The target was YbeY from Burkholderiales, an endoribonuclease of a family involved in ribosomal RNA maturation. Its site spanned several β-strands with neighbouring helices and loops, and mixed aromatic side chains with charged ones.

Target sequence: MATELSLSVQYGVADARLPRWRLRRWVQYALAGAAGDGHAGLAGAELGLRLVGLAEGRRLNREFRGRDYATNVLTFEYGTGPDGVARGDIVVCVPVLAREAREQRKTLLDHAAHLTVHGTLHALGYDHIKAGEARRMEALETAVLARMGIADPYLAA

Starting nanobody: EVQVVESGGGLVQPGGSLRLSCAASGFTSGKGPRLMAWYRQAPGNQHERVAIIYDEDFGMYRDSVKGRFTISRDNAKNTGYLQMNSLKSEDTAVYYCATLPLLSSTRVKFEEYWGQGTQVTVSS

Predicted complex (target, then binder):
């Protein structure tokens, strides 16, 4: 049974390589992976995804995390309501994503897919602060990406 | 105790306008909510987010309401607003305000407090 997805996409910066259908596909794969990992009880997910530049990314990270730099993905977790719907927002900083893809010798699309899946799992309540939780989340990310034909992002380049 | 009260609903003809208000109170620090959102629910449907506004007056909107609805807030009054223009019959729903104080900046995690809702009916 597939988790019902309501996804709003907003472009603070435009990028022709990241159309709404592609972002939605990546989020849908992440939801399917989460359902197989023990989130099968969700009635739905209501998520926002915003693509931002360096200035807005830095501002949001400072405002909400107290860190004065643009991070690659900033996730806002609102929790799962009594209706069974998980809610959150995902902010992806496109210039940081592009720089990281070059540094890691990945395509922009592969890295964007990883960051979008990562942000989606965080919005569902997955955590990577403790080592055990990090390994579980990373394993799920890798499995989701593999279903899309994308290489394991945690292997040494 | 956090309380969230919506107002401004009513009956309006297609093409009309309504302005919804959301009064939030009971926050311990006096800072108020970090985010405010509007949801709606028509009979037989799940809640759907209409708009959300961040501290910097930036909001995200459901595609079906972009250009017609505007979310705003007055942080001094802990009050949020949803200006709804060019209303359509499919906008008929109970509209809920949700206020979201920040629980953890490490995870950027919020808690949602919802009001009781205000009915909006768009009918000729």
């Amino acid at each position: 049974m597939a988790t019902e997805l309501s996804l709003s996409v907003q472009y603070g910066v435009a990028d022709a390589r990241l159309p709404r259908w592609r972002l939605r596909r990546w989020v849908q794969y992440a939801l399917a992976g989460a359902a197989g990992d023990g989130h099968a009880g969700l009635a739905g997910a209501e998520l926002g995804l915003r693509l931002v530049g360096l200035a807005e990314g830095r501002r949001l990270n400072r405002e909400f995390r107290g860190r004065d730099y643009a991070t690659n993905v900033l996730t806002f977790e609102y929790g799962t309501g009594p209706d069974g719907v998980a809610r959150g927002d995902i902010v992806v900083c496109v210039p940081v994503l592009a720089r990281e893809a070059r540094e890691q010798r990945k395509t922009l699309l592969d890295h964007a897919a990883h960051l979008t899946v990562h942000g989606t799992l965080h919005a569902l309540g997955y955590d990577h602060i403790k080592a055990g939780e990090a390994r579980r989340m990373e394993a799920l990310e890798t499995a989701v990406l593999a279903r899309m034909g994308i290489a394991d992002p945690y292997l040494a380049a | 105790e956090v309380q969230v009260v919506e107002s401004g609903g009513g009956l309006v003809q297609p093409g009309g306008s309504l302005r919804l208000s959301c009064a939030a109170s009971g926050f311990t620090s006096g800072k108020g909510p970090r985010l405010m959102a509007w949801y709606r629910q028509a009979p037989g449907n799940q809640h759907e987010r209409v708009a959300i506004i961040y501290d910097e007056d930036f909001g995200m909107y459901r595609d079906s309401v972009k250009g017609r609805f505007t979310i705003s807030r007055d942080n001094a009054k802990n009050t949020g607003y949803l200006q709804m223009n060019s209303l359509k019959s499919e906008d008929t729903a109970v509209y809920y305000c949700a206020t979201l104080p920040l629980l953890s900046s490490t995870r950027v995690k919020f808690e949602e407090y919802w009001g009781q809702g205000t009915q909006v009916t768009v009918s000729s």

All structures and changes in binding were computed, and none was measured. Numbering ran sequentially along each chain, without an antibody scheme. Each candidate was made from, and compared with, the incumbent, the best design so far. Edited residues were always the binder's.

Candidate 1 was F58→R + Y61→H + K109→T. In CDR2, F58 lay against target R50 and Y61 grazed S8 and Q10; CDR3's K109 rested on target E77. It was flagged as probably looser than the incumbent. R58 formed a salt bridge with target E56 but sat near R50 and R59, whose repulsion may have outweighed it.

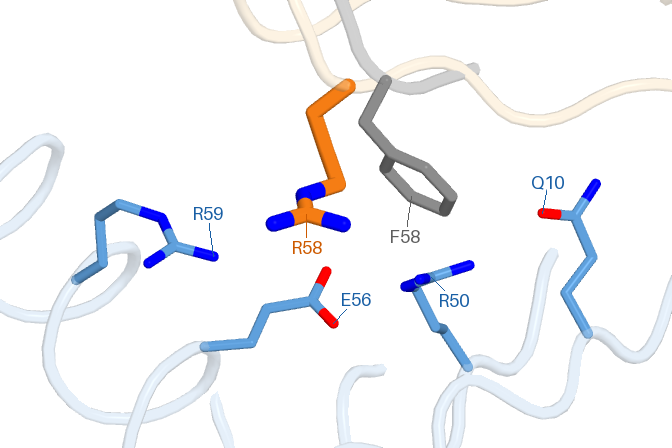
F58→R (old side chain gray, new orange) with target R50, E56 and R59 (blue). Here and below, any dashes link polar atoms that lie close in one sampled model; the text goes by what most predictions agree on, which may be fewer bonds.

Candidate 2, Y61→F + R107→L, changed the lightly engaged Y61 and a CDR3 arginine that paired with target E77 and D127 and hydrogen-bonded to the G125 backbone. Predicted binding was impaired. L107 reached only target I129, and leaving the acidic patch without its positive partner was the likely cost.

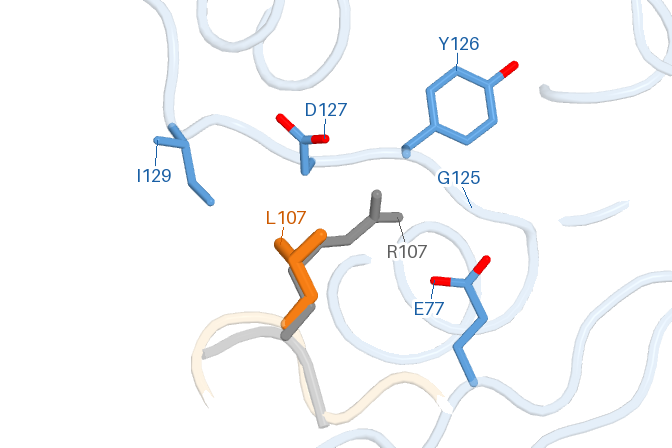
R107→L with target E77, G125, D127 and I129.

Candidate 3 was G59→S + V108→I. G59 made a backbone hydrogen bond to target Q10, while V108 contacted target F64, R65 and F76 and paired backbones with E77. The edits had essentially no effect on predicted binding. Both backbone bonds survived, and I108 extended to target L74 without evident net benefit.

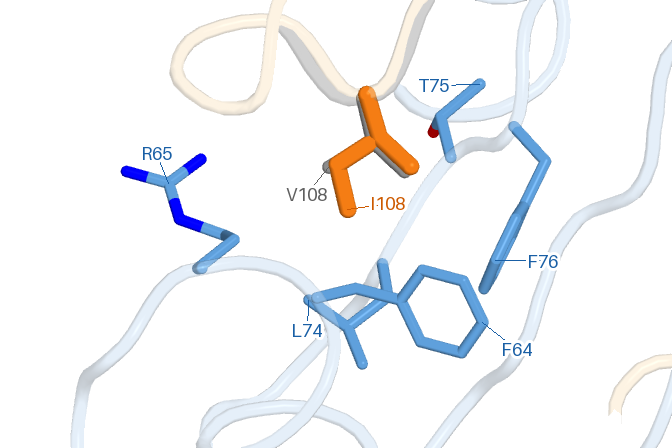
V108→I with target F64, R65, L74 and F76.

Candidate 4 was R34→Y + G59→A + L103→K + K109→T. CDR1's R34 leaned on target F64, G59 bonded to target Q10, K109 met target E77, and L103 had no steady partner. Flagged as probably tighter in the model, it became the incumbent. Y34 and K103 made no lasting contact, A59 and T109 kept the old partners, and binder P33 now covered target F64. Other contacts came and went, leaving the gain without a clear explanation.

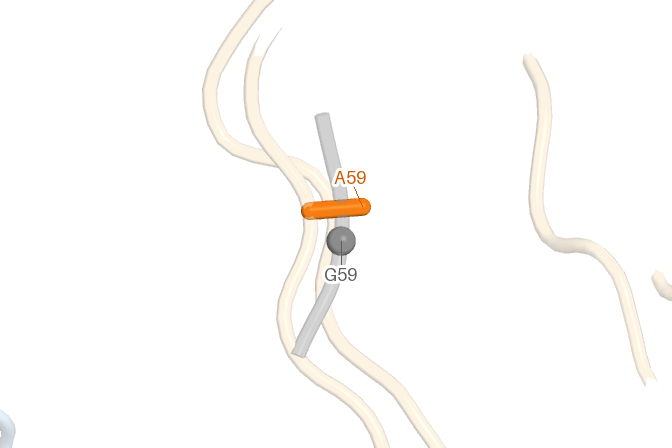
G59→A, with no target residue near enough to draw.

Candidate 5 was D55→P + T106→Q + E112→D. D55 formed a salt bridge with target R59, close to E63; T106 and E112 brushed target I129 and Y78, respectively. Predicted binding was severely impaired, and no reliable pose emerged. Proline removes the charge and restricts the backbone, which may have disturbed CDR2, though its effect was not isolated.

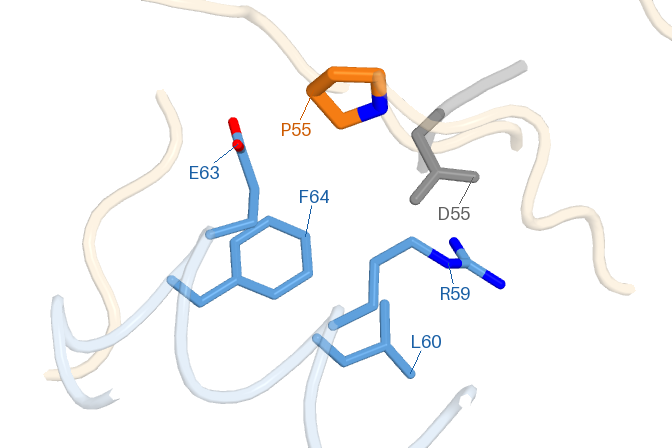
D55→P with target R59, L60, E63 and F64.

Candidate 6, V108→Y + T109→Y, replaced a valine lying on target R65 and F76 and a threonine on target E77. The pair greatly weakened predicted binding. Y108 met target F76 and Y78, and Y109 met target G79, while binder R107 lost its bond to target G125 and binder F110 left target F64. The bulky rings probably displaced CDR3.

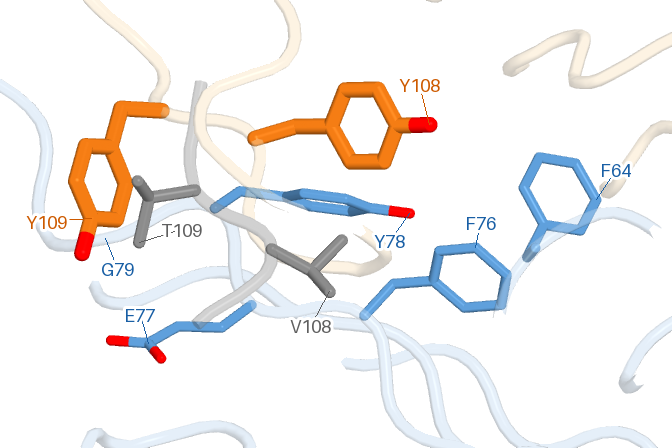
V108→Y + T109→Y with target F64, F76, E77, Y78 and G79, the old binder laid onto the new pose.

Candidate 7 was A59→G + S105→G. A59 bonded through its backbone to target Q10, and S105 skimmed target F64 and R65. It was flagged as probably indistinguishable from the incumbent. The contacts were unchanged, suggesting that neither small side chain contributed much here.

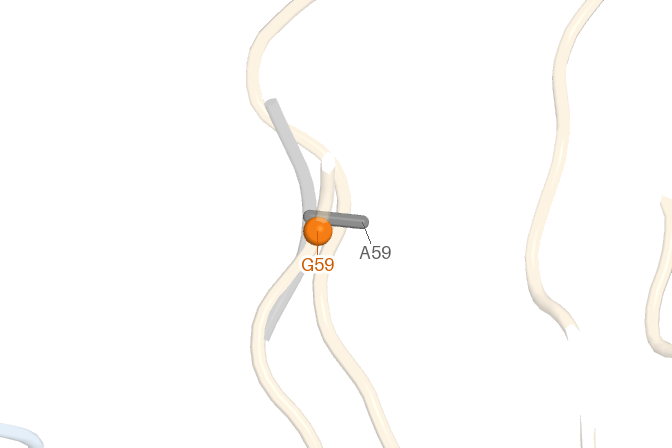
A59→G, with no target residue within drawing range.

Candidate 8 was F58→E + M60→T + L102→Y + F110→E. F58 touched target R50, L60 and V91, and M60 covered target Q10 and G48 through R50. L102 grazed target F64, while F110 sat among target F64, F76 and Y78. Computed binding was badly impaired, and the binder could not be placed with confidence. Putting a carboxylate into that aromatic cluster was one plausible cause.

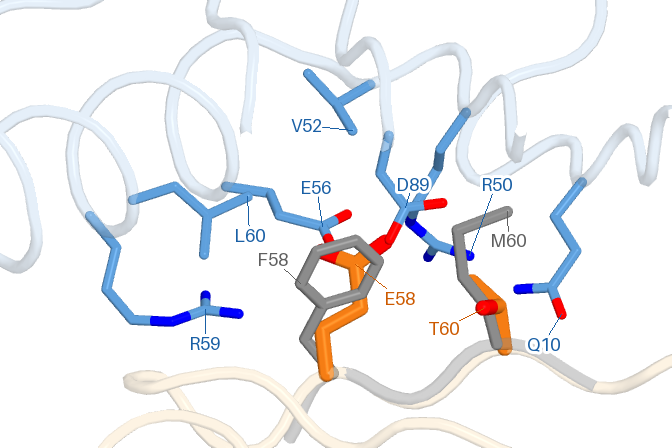
M60→T + F58→E laid onto the earlier pose, with target Q10, R50, E56 and L60.

Candidate 9 was P33→E + Y54→F + F58→Q + Y61→Q. P33 touched target F64; Y54 contacted target F64 and F76 and hydrogen-bonded to Y78 and D89. F58 lay on target R50, L60 and V91, and Y61's backbone bonded to target Q10. The edits weakened predicted binding. E33 approached the like-charged target E63, F54 retained only target D89, Q58 shifted to target E56, and Q61 lost the backbone bond. Repulsion and thinner packing could both have contributed.

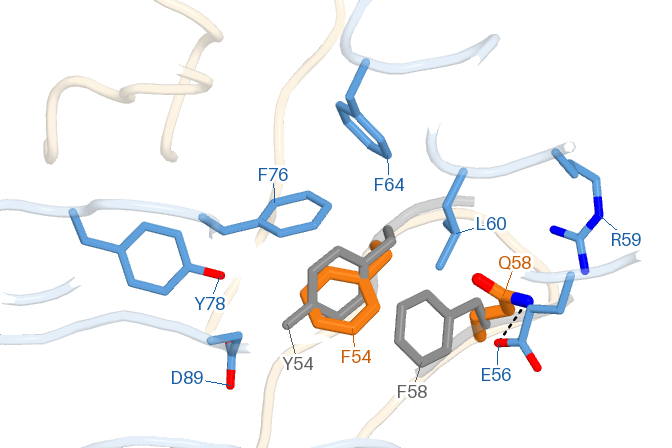
Y54→F + F58→Q with target E56, L60, F64, F76 and D89.

Candidate 10, S105→I + F110→W, altered a serine at the fringe of target F64 and R65 and the ring lodged against target F64, F76 and Y78. It was flagged as probably much looser than the incumbent. There was no trustworthy pose to inspect, but tryptophan may have been too large for the cluster.

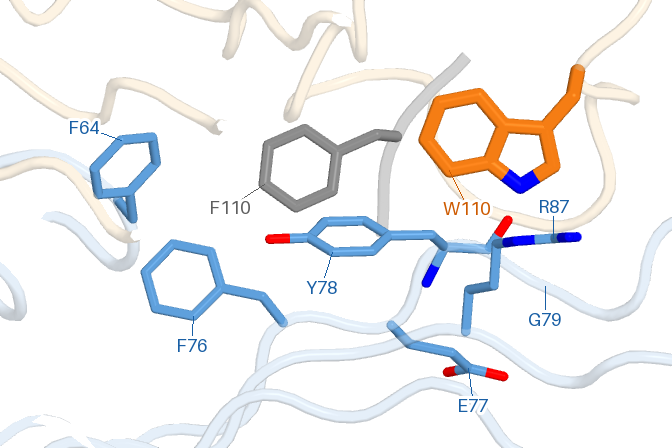
F110→W laid onto the earlier pose, with target F64, F76 and Y78.

Candidate 11 was F58→S + V108→I. F58 rested on target R50, L60 and V91, and V108 on target R65 and F76. Predicted binding was improved, and both edits were carried forward. S58 hydrogen-bonded to target E56 and R59, I108 added target F64, L74 and T75, and binder A59 switched its backbone bond from target Q10 to R50. A small hydroxyl plausibly suited the charged helix while isoleucine filled nonpolar space, although V108→I had brought no gain when paired with G59→S.

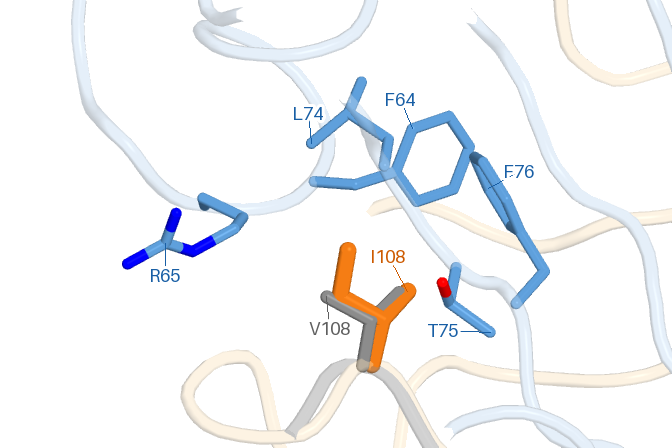
V108→I with target F64, R65, L74, T75 and F76.

Candidate 12 was Y54→F + M60→I + E111→D. Y54 touched target F64 and F76 and hydrogen-bonded to D89; M60 spanned target S8, Q10 and G48 through R50; E111 had no stable contact. The edits improved predicted binding, giving a new incumbent. F54 lay on target F76 and D89 without the hydrogen bond, I60 traded target L49 for D89, and D111 stayed unengaged. The more rigid isoleucine may have fitted the strands better, but no single edit could be credited.

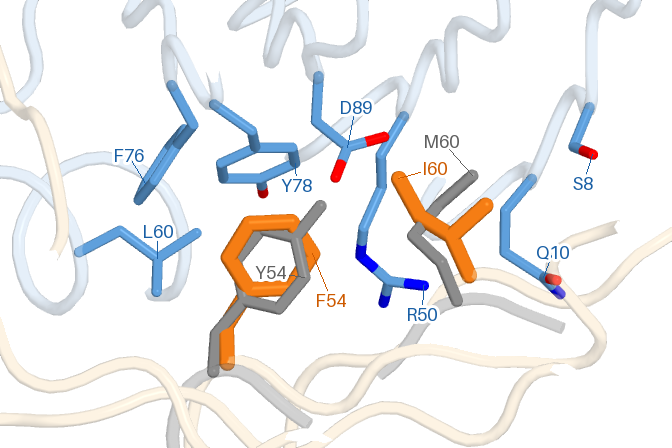
M60→I + Y54→F with target S8, Q10, R50, F76 and D89.

Candidate 13 was P33→K + F54→Y + I108→H. P33 met target F64, F54 met target F76 and D89, and I108 nestled among target F64, R65, L74 and F76. It was flagged as probably far looser. Y54 regained hydrogen bonds to target Y78 and D89, but K33 only skimmed target F64, and H108 abandoned both the pocket and the backbone pairing with target E77. Losing that aliphatic anchor seemed the likeliest cause.

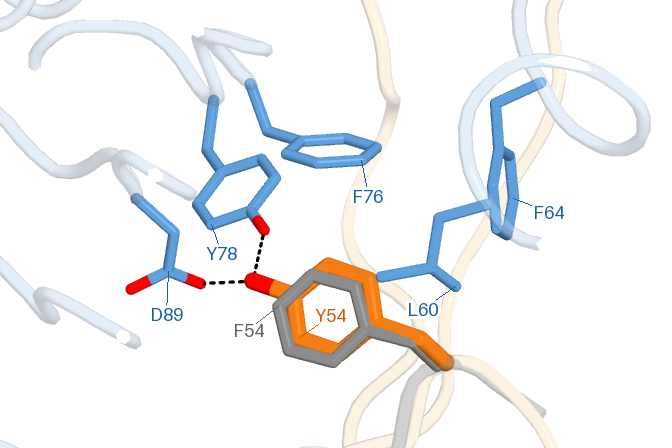
F54→Y with target F64, F76, Y78 and D89.

Candidate 14 was F54→R + D57→S + Y61→L. F54 sat on target F76 and D89, D57 brushed target R50, E56 and R59, and Y61's backbone bonded to target Q10. Modelled binding was strongly impaired. L61 kept its bond, but R54 moved to target E63 and F64, S57 was unengaged, and binder S58 lost its bond to target R59. A flexible, charged chain was probably a poor substitute for the ring.

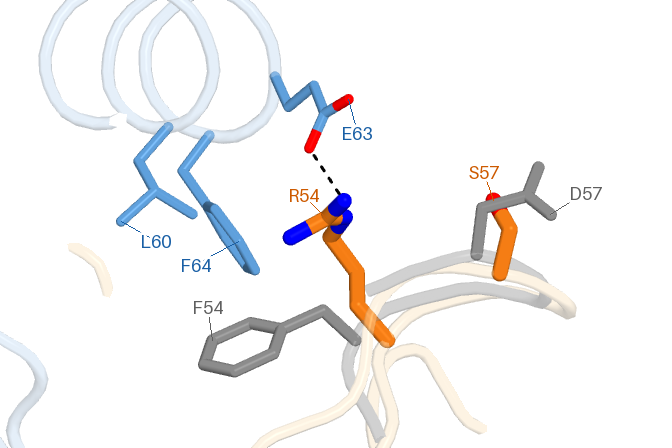
F54→R + D57→S with target L60, E63 and F64, the old binder laid onto the new pose.

Candidate 15 was D57→R + S58→T + S104→D. D57 lay at the interface's edge, S58 bonded to target E56 and R59 and touched L60, and S104 had no steady partner. The edits left predicted binding about the same. T58 reproduced the serine's contacts, suggesting that the hydroxyl was what mattered, and R57 was accommodated against target R59 despite their like charges.

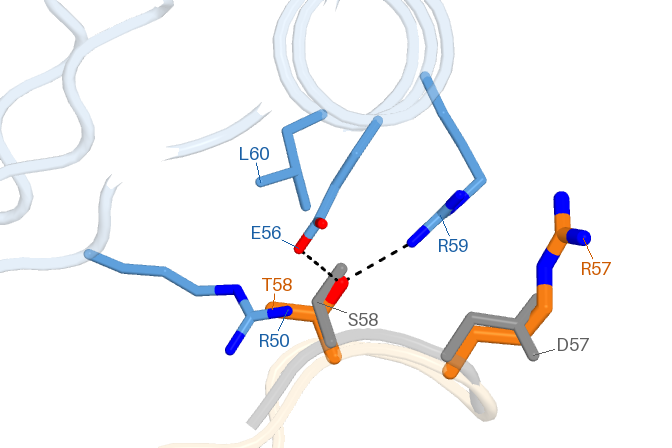
S58→T + D57→R with target R50, E56, R59 and L60.

Candidate 16 was D57→Y + I60→H + S105→I + T106→D. D57 was peripheral, and I60 covered target S8, Q10, G48, R50 and D89. S105 touched target R65, to which T106's backbone bonded. It was flagged as probably looser. Y57 reached target R59, and I105 engaged target F64 and R65, but D106 lost its bond. H60 hydrogen-bonded to target S8 while leaving R50 and D89, perhaps a poor exchange for broad packing.

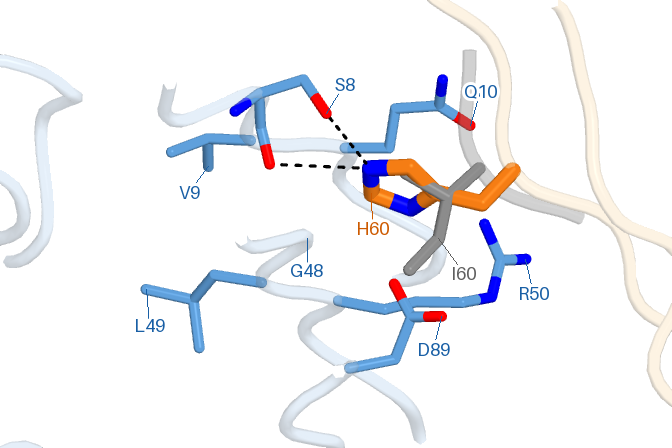
I60→H with target S8, Q10, G48, R50 and D89.

Candidate 17 was S58→V + A59→H + F110→I. S58 bonded to target E56 and R59, A59's backbone bonded to target R50, and F110 contacted target F64, F76 and Y78. The edits sharply weakened predicted binding. H59 kept the backbone bond, but V58 offered only packing, and I110 retained just Y78 of the three target rings. Loss of the hydroxyl, the phenyl ring or both was probably responsible.

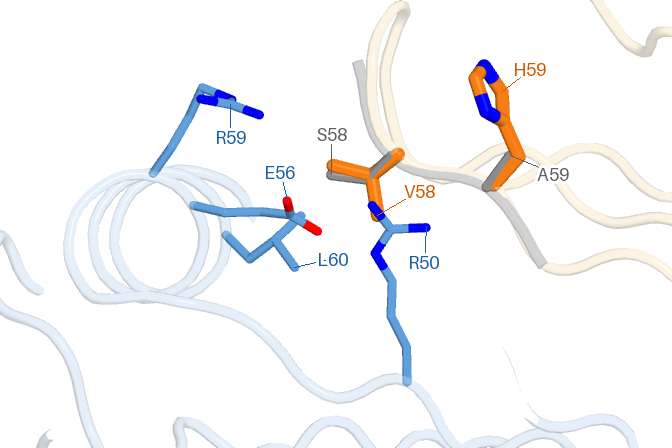
S58→V + A59→H with target R50, E56, R59 and L60.

The best design overall was candidate 12, which had a confidently modelled interface and was predicted to bind far better than the start. It carried R34→Y + Y54→F + F58→S + G59→A + M60→I + L103→K + V108→I + K109→T + E111→D.

Final sequence: EVQVVESGGGLVQPGGSLRLSCAASGFTSGKGPYLMAWYRQAPGNQHERVAIIFDEDSAIYRDSVKGRFTISRDNAKNTGYLQMNSLKSEDTAVYYCATLPLKSSTRITFDEYWGQGTQVTVSS

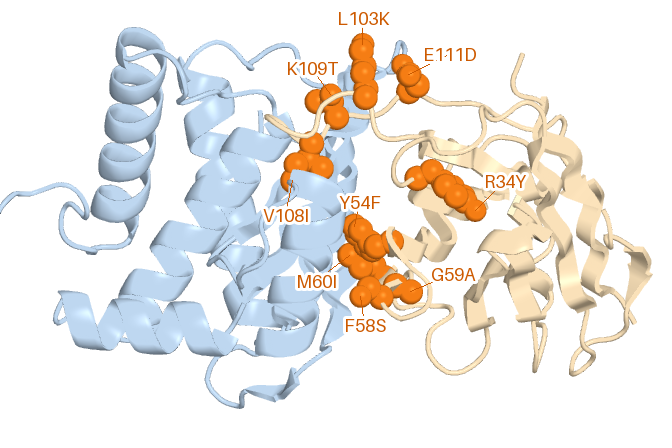
The final complex, target pale blue and binder pale orange, with side chains that differ from the start as orange spheres.

The predictions favored closely sized nonpolar side chains over target F64, F76 and Y78. On the binder, that meant phenylalanine at 110, isoleucine or valine at 108, and phenylalanine or tyrosine at 54, supported by P33, L35, I52 and L100. Around this core they favored isoleucine or methionine at 60 across the target strands, serine or threonine at 58 facing target E56 and R59, and retained charge pairs from binder R107 to target E77 and binder D55 to target R59. Binder position 59 bonded through its backbone and accepted several small residues.

The predictions disfavored binders with rings at 108, replacements for F110, leucine at 107, arginine at 54 or 58, proline at 55, polar residues at 60 or charges at 33. Because every candidate combined edits, these single-position preferences remained inferences.